Substitutions in an antibody Fv modelled against the copper chaperone CopZ

Target, CopZ from an unclassified Desulfotomaculum (possibly a single domain): MKKETIKISGMSCAACAARIEKKLNSLDGIRKASVNLTTEKANIAYQPGRVKVEEMISAIQTLGYSAENIGEIDNGRQIEQKELEIKVLRLLLLFSPA

Starting Fv, numbered sequentially along each chain: VH: QVQLQHSGGGLEQPGGSLRISCAASGFIFDAYPMSWVRQAPGKGLQWVSTINAGNGKTHYADSVRGRFTVSRDTSKNMVYLQMNSLRVEDTALYYCVKGLDTDDFWGQGTLVTVSS VL: DIQMTQSPATLSVSPGETVTLSCRASQSVFSFLAWYRHKAGQAPMILVSGASTRASGAPARFSGSGYGTEFTLTITSLQSEDFAVYYCLQAYGGKGTFGQGTKVEVK

A model of the two together, with the target as the first chain:
Amino acid sequence: MKKETIKISGMSCAACAARIEKKLNSLDGIRKASVNLTTEKANIAYQPGRVKVEEMISAIQTLGYSAENIGEIDNGRQIEQKELEIKVLRLLLLFSPA
Amino acid sequence: QVQLQHSGGGLEQPGGSLRISCAASGFIFDAYPMSWVRQAPGKGLQWVSTINAGNGKTHYADSVRGRFTVSRDTSKNMVYLQMNSLRVEDTALYYCVKGLDTDDFWGQGTLVTVSS
Amino acid sequence: DIQMTQSPATLSVSPGETVTLSCRASQSVFSFLAWYRHKAGQAPMILVSGASTRASGAPARFSGSGYGTEFTLTITSLQSEDFAVYYCLQAYGGKGTFGQGTKVEVK
């Protein structure tokens, strides 16, 4: 069992979040998907051998929203690299000895 | 009740420009993607363009990219297709579609004719 | 990008027969495949979405199956209104591609 977080752009109302949540939960291999309008994120528990993250993203895109995998530990290499670079830069700049 | 009202079709010359429009009512307009699908005489259906819900990101078929622009006015519930550098092969009945592949609703279409 | 190929191009059949239409994608579209019936003078009608989910309002005689690159639509006990052109549509990635259509005509 694995978990993913997907950023969703274009949700404007609770009905939008409900449509996406229903679609995601209809995919074979999804255990539970929760969509939060305020944070603009889907939190998905899934079975890796039965469903791919590409399918989750495409399901959201088919409904007419933009989707981006912001990832857990094993995925989102591009995002992970950017986050690490920002974190390293902040540590070097902000935690200089006083 | 969903309604999609077409306007702006007509005759144009090759190389010309035309804007077609779709007025929407009966649903939360910016919560759904809006698509253009066309059918040339004697031909099949062809997806042309989509404008996404909310953020309004646009997508185009290769055959129209760079020539056509989809846009919308969410304050007026209007979807537009600006067609530039028109070609004879752009002659078609153009459908406005609320959502494609899911709970879709199709307008009746507007005819665009490109002829010298 | 993604090419959709329908077969056969034309199918001549009698009312009451069962028919199977095919659609092939040039690359995997997972389950993001819809089927439409298009009668002359009317807007297209969605029959199946998500490869196998019958659309609201579509008659029970329509069923879809497939995953990845190979998809089928089955029409059991073909009715007079079913003599029409059928299209598959891939919607993977938020872009669309229709197949070229299959015409189902009376024998």

All structures and effects on binding were computed, not measured.

1. L:Y92L left predicted affinity essentially unchanged (L: and H: mark the binder's light and heavy chains; unprefixed residues are the target's). In CDR-L3, leucine packed against helical Ser58 as tyrosine had, suggesting that this contact did not need a ring. L:Phe32 gained contact with Lys23 and Leu27, while H:Thr102 lost Leu63. The starting design was retained.

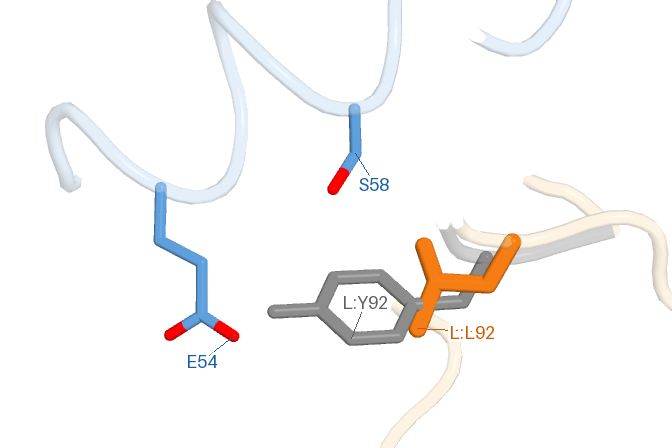
L:Y92L beside Glu54 and Ser58, with the old side chain gray, the new one orange and target residues blue. In every panel, a dashed line is a polar contact in that particular model; only those that persist from model to model count as bonds in the text.

2. With L:A91R, predicted affinity increased. Alanine at this CDR-L3 position had hydrogen-bonded to Thr62 through its backbone alone. Arginine kept that bond and also reached the backbone of Thr62, probably gaining from a long side chain able to donate to an exposed carbonyl near the helix end. This candidate became the best design so far.

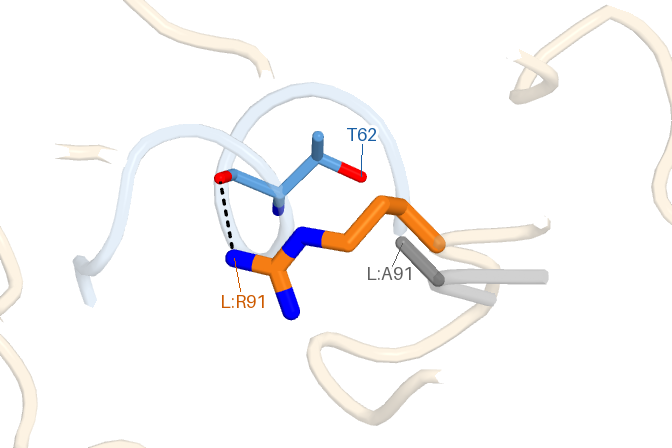
L:A91R and Thr62.

3. The predicted effect of H:N55I was neutral. In CDR-H2, the asparagine's hydrogen bond to Ser66, on a target strand, gave way to isoleucine packing against Gly10 in a loop. The polar and nonpolar contacts appeared to be of similar value, and the substitution was not kept.

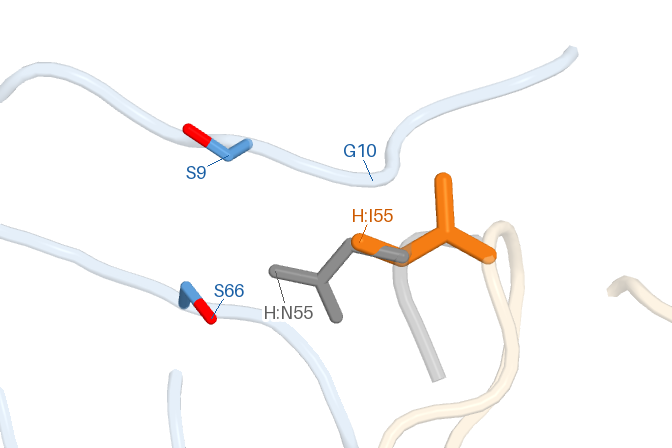
H:N55I with Ser9, Gly10 and Ser66.

4. H:T102G was about as likely to bind, by the model, as the best design so far. Removing this CDR-H3 side chain ended its packing on Leu63 and left only a glancing contact with Arg19, while L:Phe32 picked up Lys23. The threonine seemed to contribute little that could not be offset, but it stayed in place.

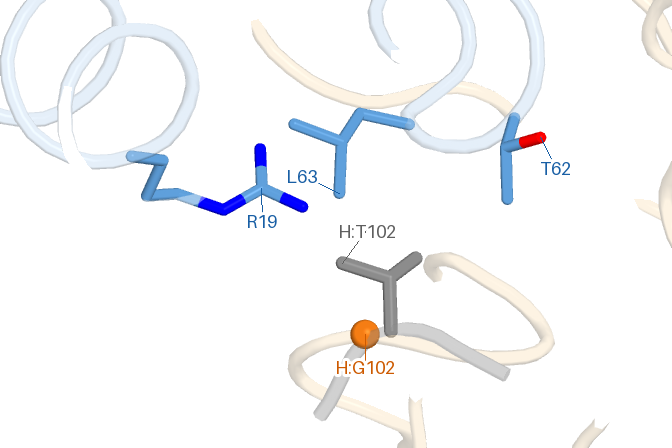
H:T102G with Arg19, Thr62 and Leu63.

5. Predicted affinity decreased with H:T102D + L:R91A. The aspartate still packed on Leu63 and formed a salt bridge with Arg19, but returning to L:Ala91 removed the side-chain hydrogen bond to the Thr62 backbone. The new charge pair apparently did not make up for losing the arginine, and the candidate was dropped.

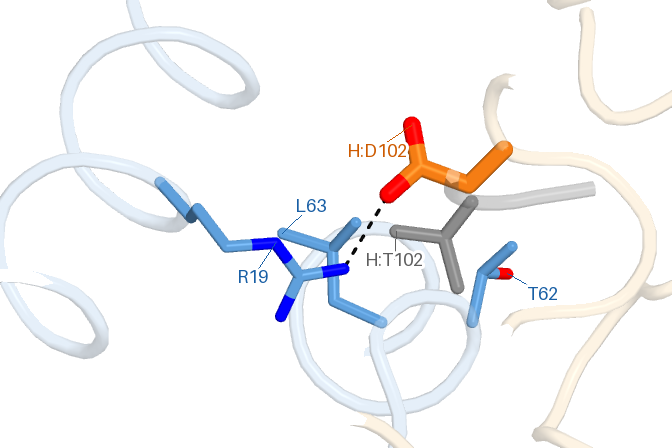
H:T102D with Arg19, Thr62 and Leu63.

6. H:D30T + L:F32M had a positive predicted effect. In CDR-H1, threonine only grazed Ser12, as aspartate had. In CDR-L1, methionine kept the phenylalanine's packing on Ser58 and Ala59 but no longer lay against Glu55. A flexible side chain may have fitted this helix face better, although the contacts showed no clear gain and neither substitution was tested alone. Both were carried forward.

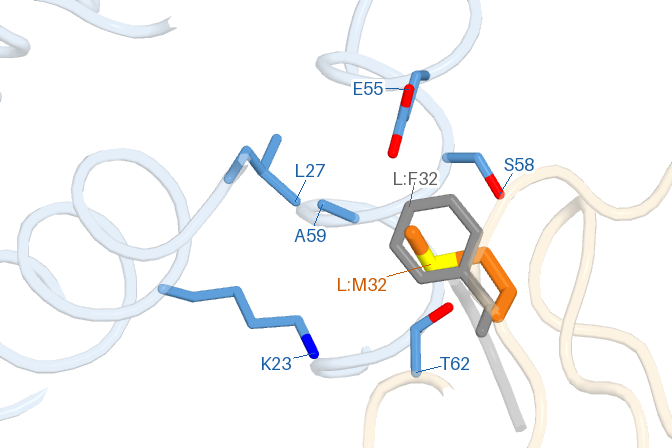
L:F32M among Lys23, Leu27, Glu55, Ser58, Ala59 and Thr62.

7. L:S31L made the Fv less likely to bind, by the model. The CDR-L1 serine had lain just within reach of Leu27 and Glu55; leucine packed on Leu27, and L:Tyr92 gained contact with Glu54. These added contacts did not explain the decline, though a small polar residue may be better suited beside a carboxylate. Serine was retained.

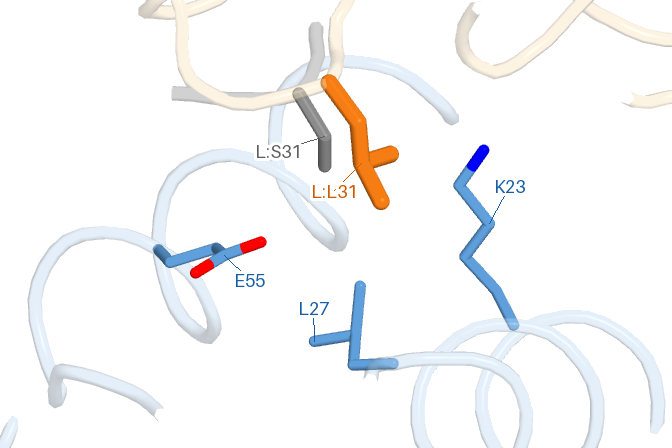
L:S31L with Lys23, Leu27 and Glu55.

8. Predicted affinity increased with H:G56D. Neither residue at this CDR-H2 position made a persistent contact with the target, but nearby H:Asn52 now packed on Tyr65. Any benefit was therefore probably indirect, perhaps through the shape or charge of the loop. This candidate became the best design so far.

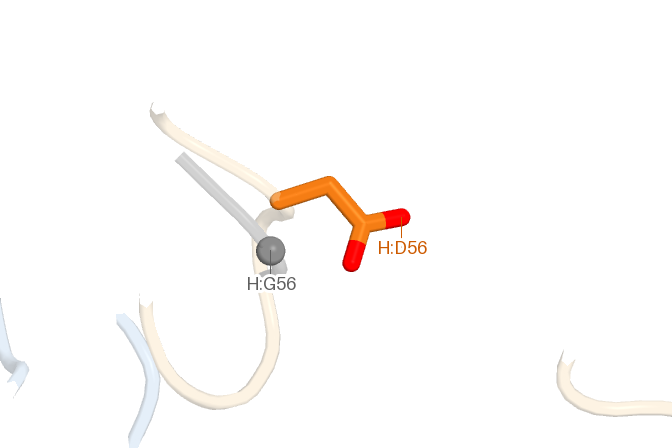
H:G56D, with no target residue close enough to be drawn.

9. For L:F30W + L:G94Y, the predicted effect was negative. Tryptophan in CDR-L1 extended the phenylalanine's packing on Glu54 and Glu55 to Lys52. Tyrosine in CDR-L3 lay against Gln61 and Ser66, where glycine had only brushed Gln61, and H:Asn52 lost Tyr65. The added bulk may have shifted the Fv, but the cost could not be assigned to either substitution. Neither was kept.

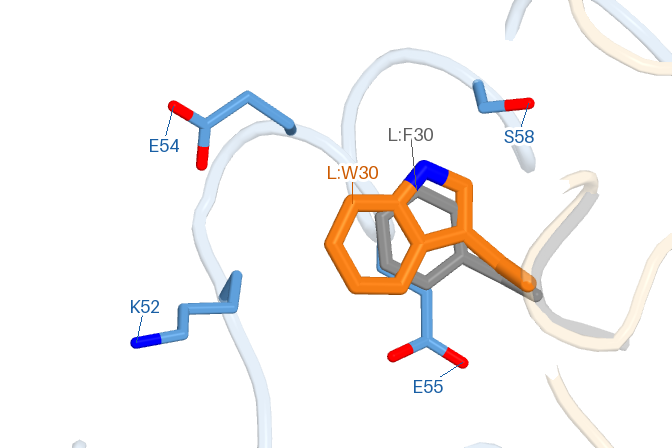
L:F30W with Lys52, Glu54, Glu55 and Ser58.

10. H:G54D + L:F30H sharply decreased predicted affinity. Aspartate in CDR-H2 pressed against Gly10, which glycine had scarcely reached. Histidine kept the packing on Glu55 but lost Glu54, while L:Ser31 gained a hydrogen bond to Glu55. A charge without a partner and reduced coverage of the helix were both plausible costs, and the pair was discarded.

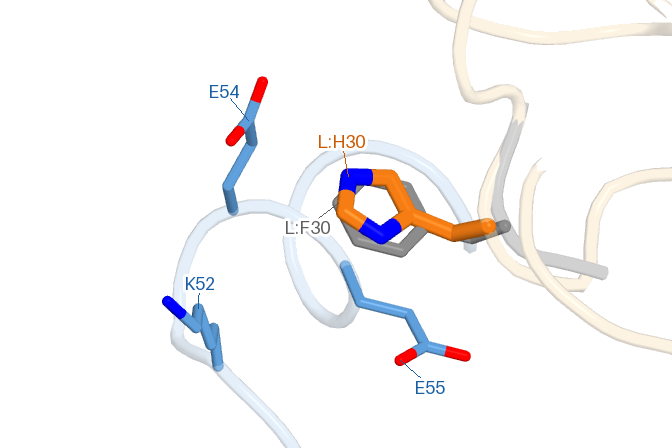
L:F30H with Lys52, Glu54 and Glu55.

11. H:Y32M made no appreciable difference to predicted affinity. The CDR-H1 tyrosine had both packed on and hydrogen-bonded to helical Arg19, and methionine kept only the packing. The salt bridge from H:Asp103 to Arg19 also disappeared, while L:Ser31 bonded to Glu55. The polar contacts with Arg19 thus seemed dispensable or replaceable. The best design so far was unchanged.

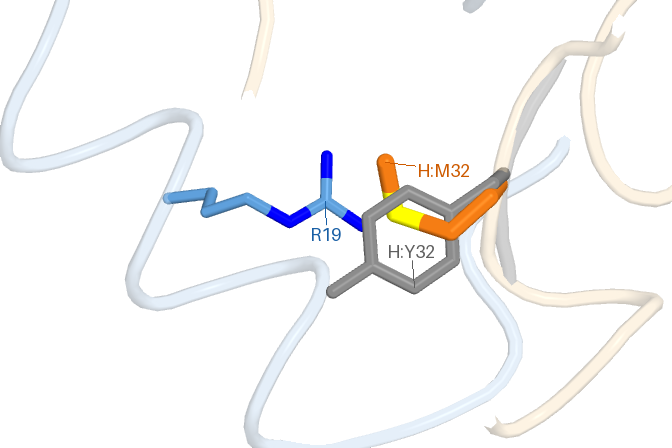
H:Y32M and Arg19.

12. The predicted effect of H:Y32F was likewise neutral. Without the hydroxyl, the hydrogen bond to Arg19 was lost, but the ring still packed against that residue. Together with the methionine candidate, this suggested that the hydroxyl added little and that nonpolar contact was sufficient. Tyrosine was retained.

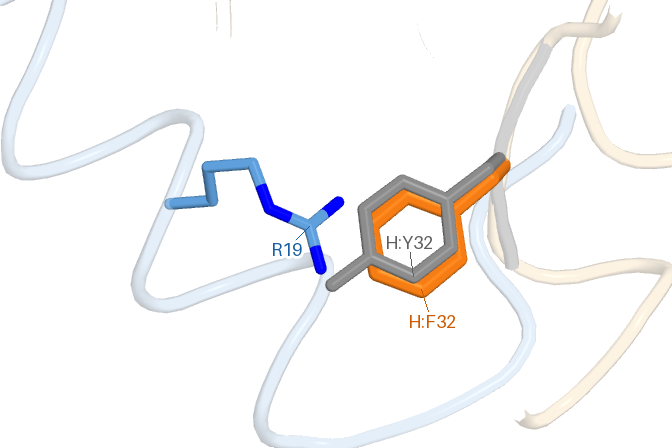
H:Y32F and Arg19.

13. The candidate carrying L:Y92V + L:G94P was far less likely to bind, by the model. Valine made a backbone hydrogen bond to Ser58 but lost the tyrosine's packing on Glu54 and Ser58 and its hydrogen bond to Glu54. Proline, like glycine, hardly touched Gln61. L:Gly93 lost its backbone bond to Ser58 and H:Asn52 lost Tyr65, although H:Asp101 gained packing on Thr62. Since leucine had been tolerated at position 92 in an earlier background, valine may have been too short, or proline may have distorted CDR-L3. Both were rejected.

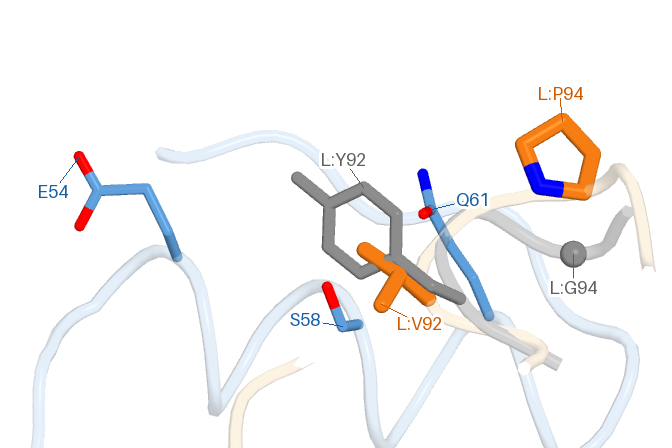
L:Y92V + L:G94P with Glu54, Ser58 and Gln61.

14. H:A53E had a strongly negative predicted effect. The CDR-H2 glutamate preserved the alanine's backbone-to-backbone hydrogen bond with Gly64 and its packing on Tyr65, and added contact with Gly10 and a hydrogen bond to Tyr65. However, H:Ala31 lost its backbone bond to Tyr65, and H:Asn52 no longer packed there. A long, charged side chain probably crowded these target loops and displaced its neighbors, so alanine stayed.

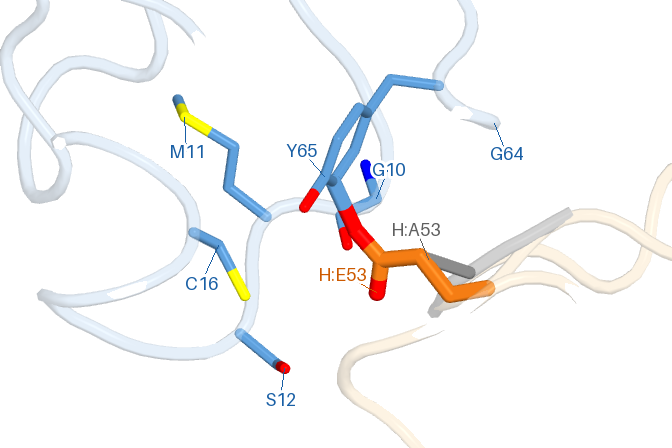
H:A53E among Gly10, Met11, Ser12, Cys16, Gly64 and Tyr65.

15. On its own, L:F30H decreased predicted affinity. Histidine again packed on Glu55 without reaching Glu54, and L:Tyr92 lost its hydrogen bond to Glu54, although L:Ser31 gained one to Glu55. The smaller, more polar ring seemed to cover this helix less well, and it was not kept. The decline was milder than in candidate 10, implying that H:G54D had added a cost there.

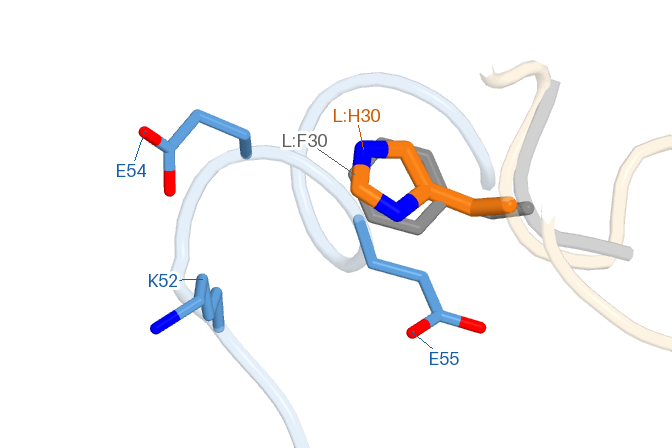
L:F30H with Lys52, Glu54 and Glu55.

16. Predicted affinity stayed about level with H:P33Q + H:G54A. In CDR-H1, glutamine kept the proline's packing on Gly64 and exchanged its contact with Leu63 for a hydrogen bond to the Thr62 backbone. Alanine packed on Gly10, suggesting room for a small uncharged side chain there, though opposing effects could have cancelled. The pair was not adopted.

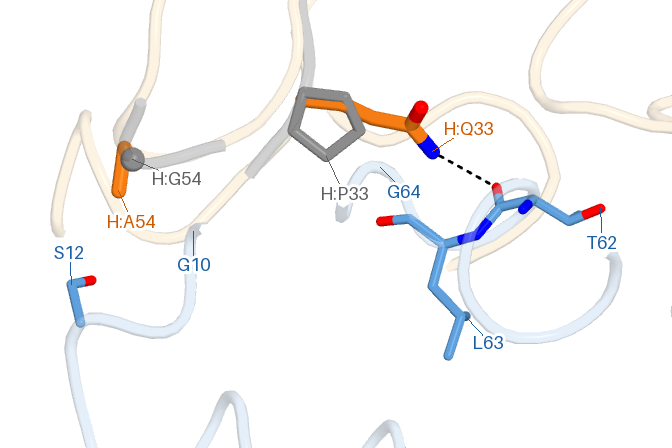
H:P33Q + H:G54A with Gly10, Ser12, Thr62, Leu63 and Gly64.

17. H:A31V left the Fv neither more nor less likely to bind, by the model. In CDR-H1, valine kept the alanine's backbone hydrogen bond to Tyr65, lost the one to Arg19, and packed on Ala15 and Cys16. H:Thr30 gained a hydrogen bond to Ser12, while H:Asn52 lost Tyr65. Gains and losses appeared to balance, and alanine was retained.

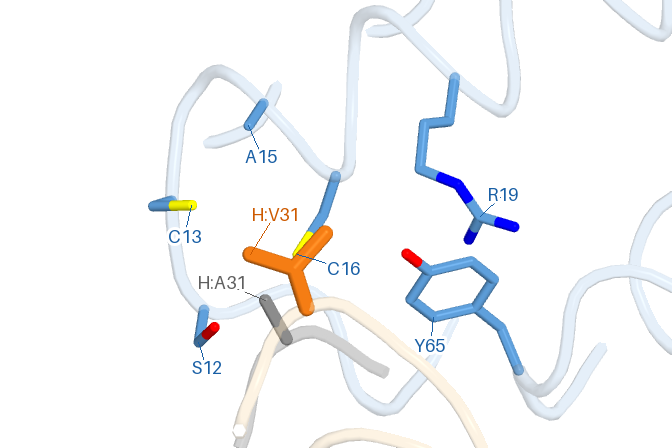
H:A31V among Ser12, Cys13, Ala15, Cys16, Arg19 and Tyr65.

The best design overall was candidate 8, which combined H:D30T + H:G56D + L:F32M + L:A91R. Its predicted affinity was far higher than that of the starting Fv, and its interface was modelled with confidence.

Final Fv: VH: QVQLQHSGGGLEQPGGSLRISCAASGFIFTAYPMSWVRQAPGKGLQWVSTINAGNDKTHYADSVRGRFTVSRDTSKNMVYLQMNSLRVEDTALYYCVKGLDTDDFWGQGTLVTVSS VL: DIQMTQSPATLSVSPGETVTLSCRASQSVFSMLAWYRHKAGQAPMILVSGASTRASGAPARFSGSGYGTEFTLTITSLQSEDFAVYYCLQRYGGKGTFGQGTKVEVK

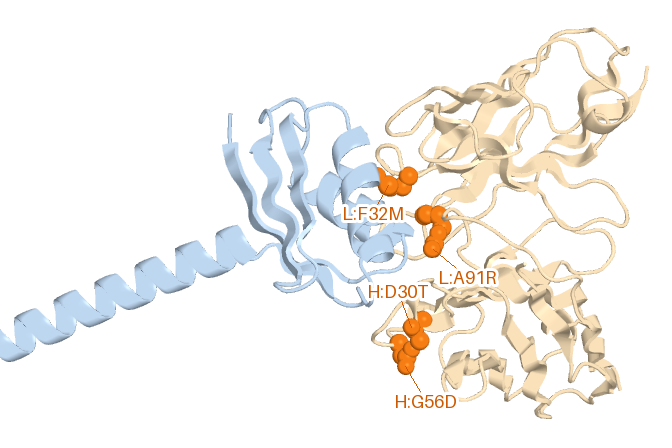
The final complex, with CopZ pale blue, the Fv pale orange and side chains that differ from the start as orange spheres.

Along the target helix from Glu54 to Thr62, the predictions favored a long hydrogen-bond donor, L:Arg91, directed at the Thr62 backbone. They also favored L:Phe30 over Glu54 and Glu55, a small polar residue at L:Ser31, and L:Met32 on Ser58 and Ala59, the last adopted together with H:Thr30. L:Tyr92 packed on Glu54 and Ser58, the L:Gly93 backbone bonded to Ser58, and framework L:Tyr67 bonded to Glu55.

At Gly64 and Tyr65, the predictions favored a close fit with small side chains, with H:Ala31 and H:Ala53 making backbone hydrogen bonds and H:Pro33 and H:Asn52 packing alongside. H:Asp56 helped without direct contact. Arg19 met H:Tyr32 and H:Asp103, but nonpolar packing from phenylalanine or methionine served about as well as the tyrosine, and H:Thr102 on Leu63 was dispensable.

The predictions disfavored acidic side chains replacing H:Ala53 and probably H:Gly54, histidine replacing L:Phe30, leucine replacing L:Ser31, and the pairs L:F30W + L:G94Y and L:Y92V + L:G94P. Added contacts alone did not ensure higher predicted affinity, particularly when neighboring backbone hydrogen bonds were lost.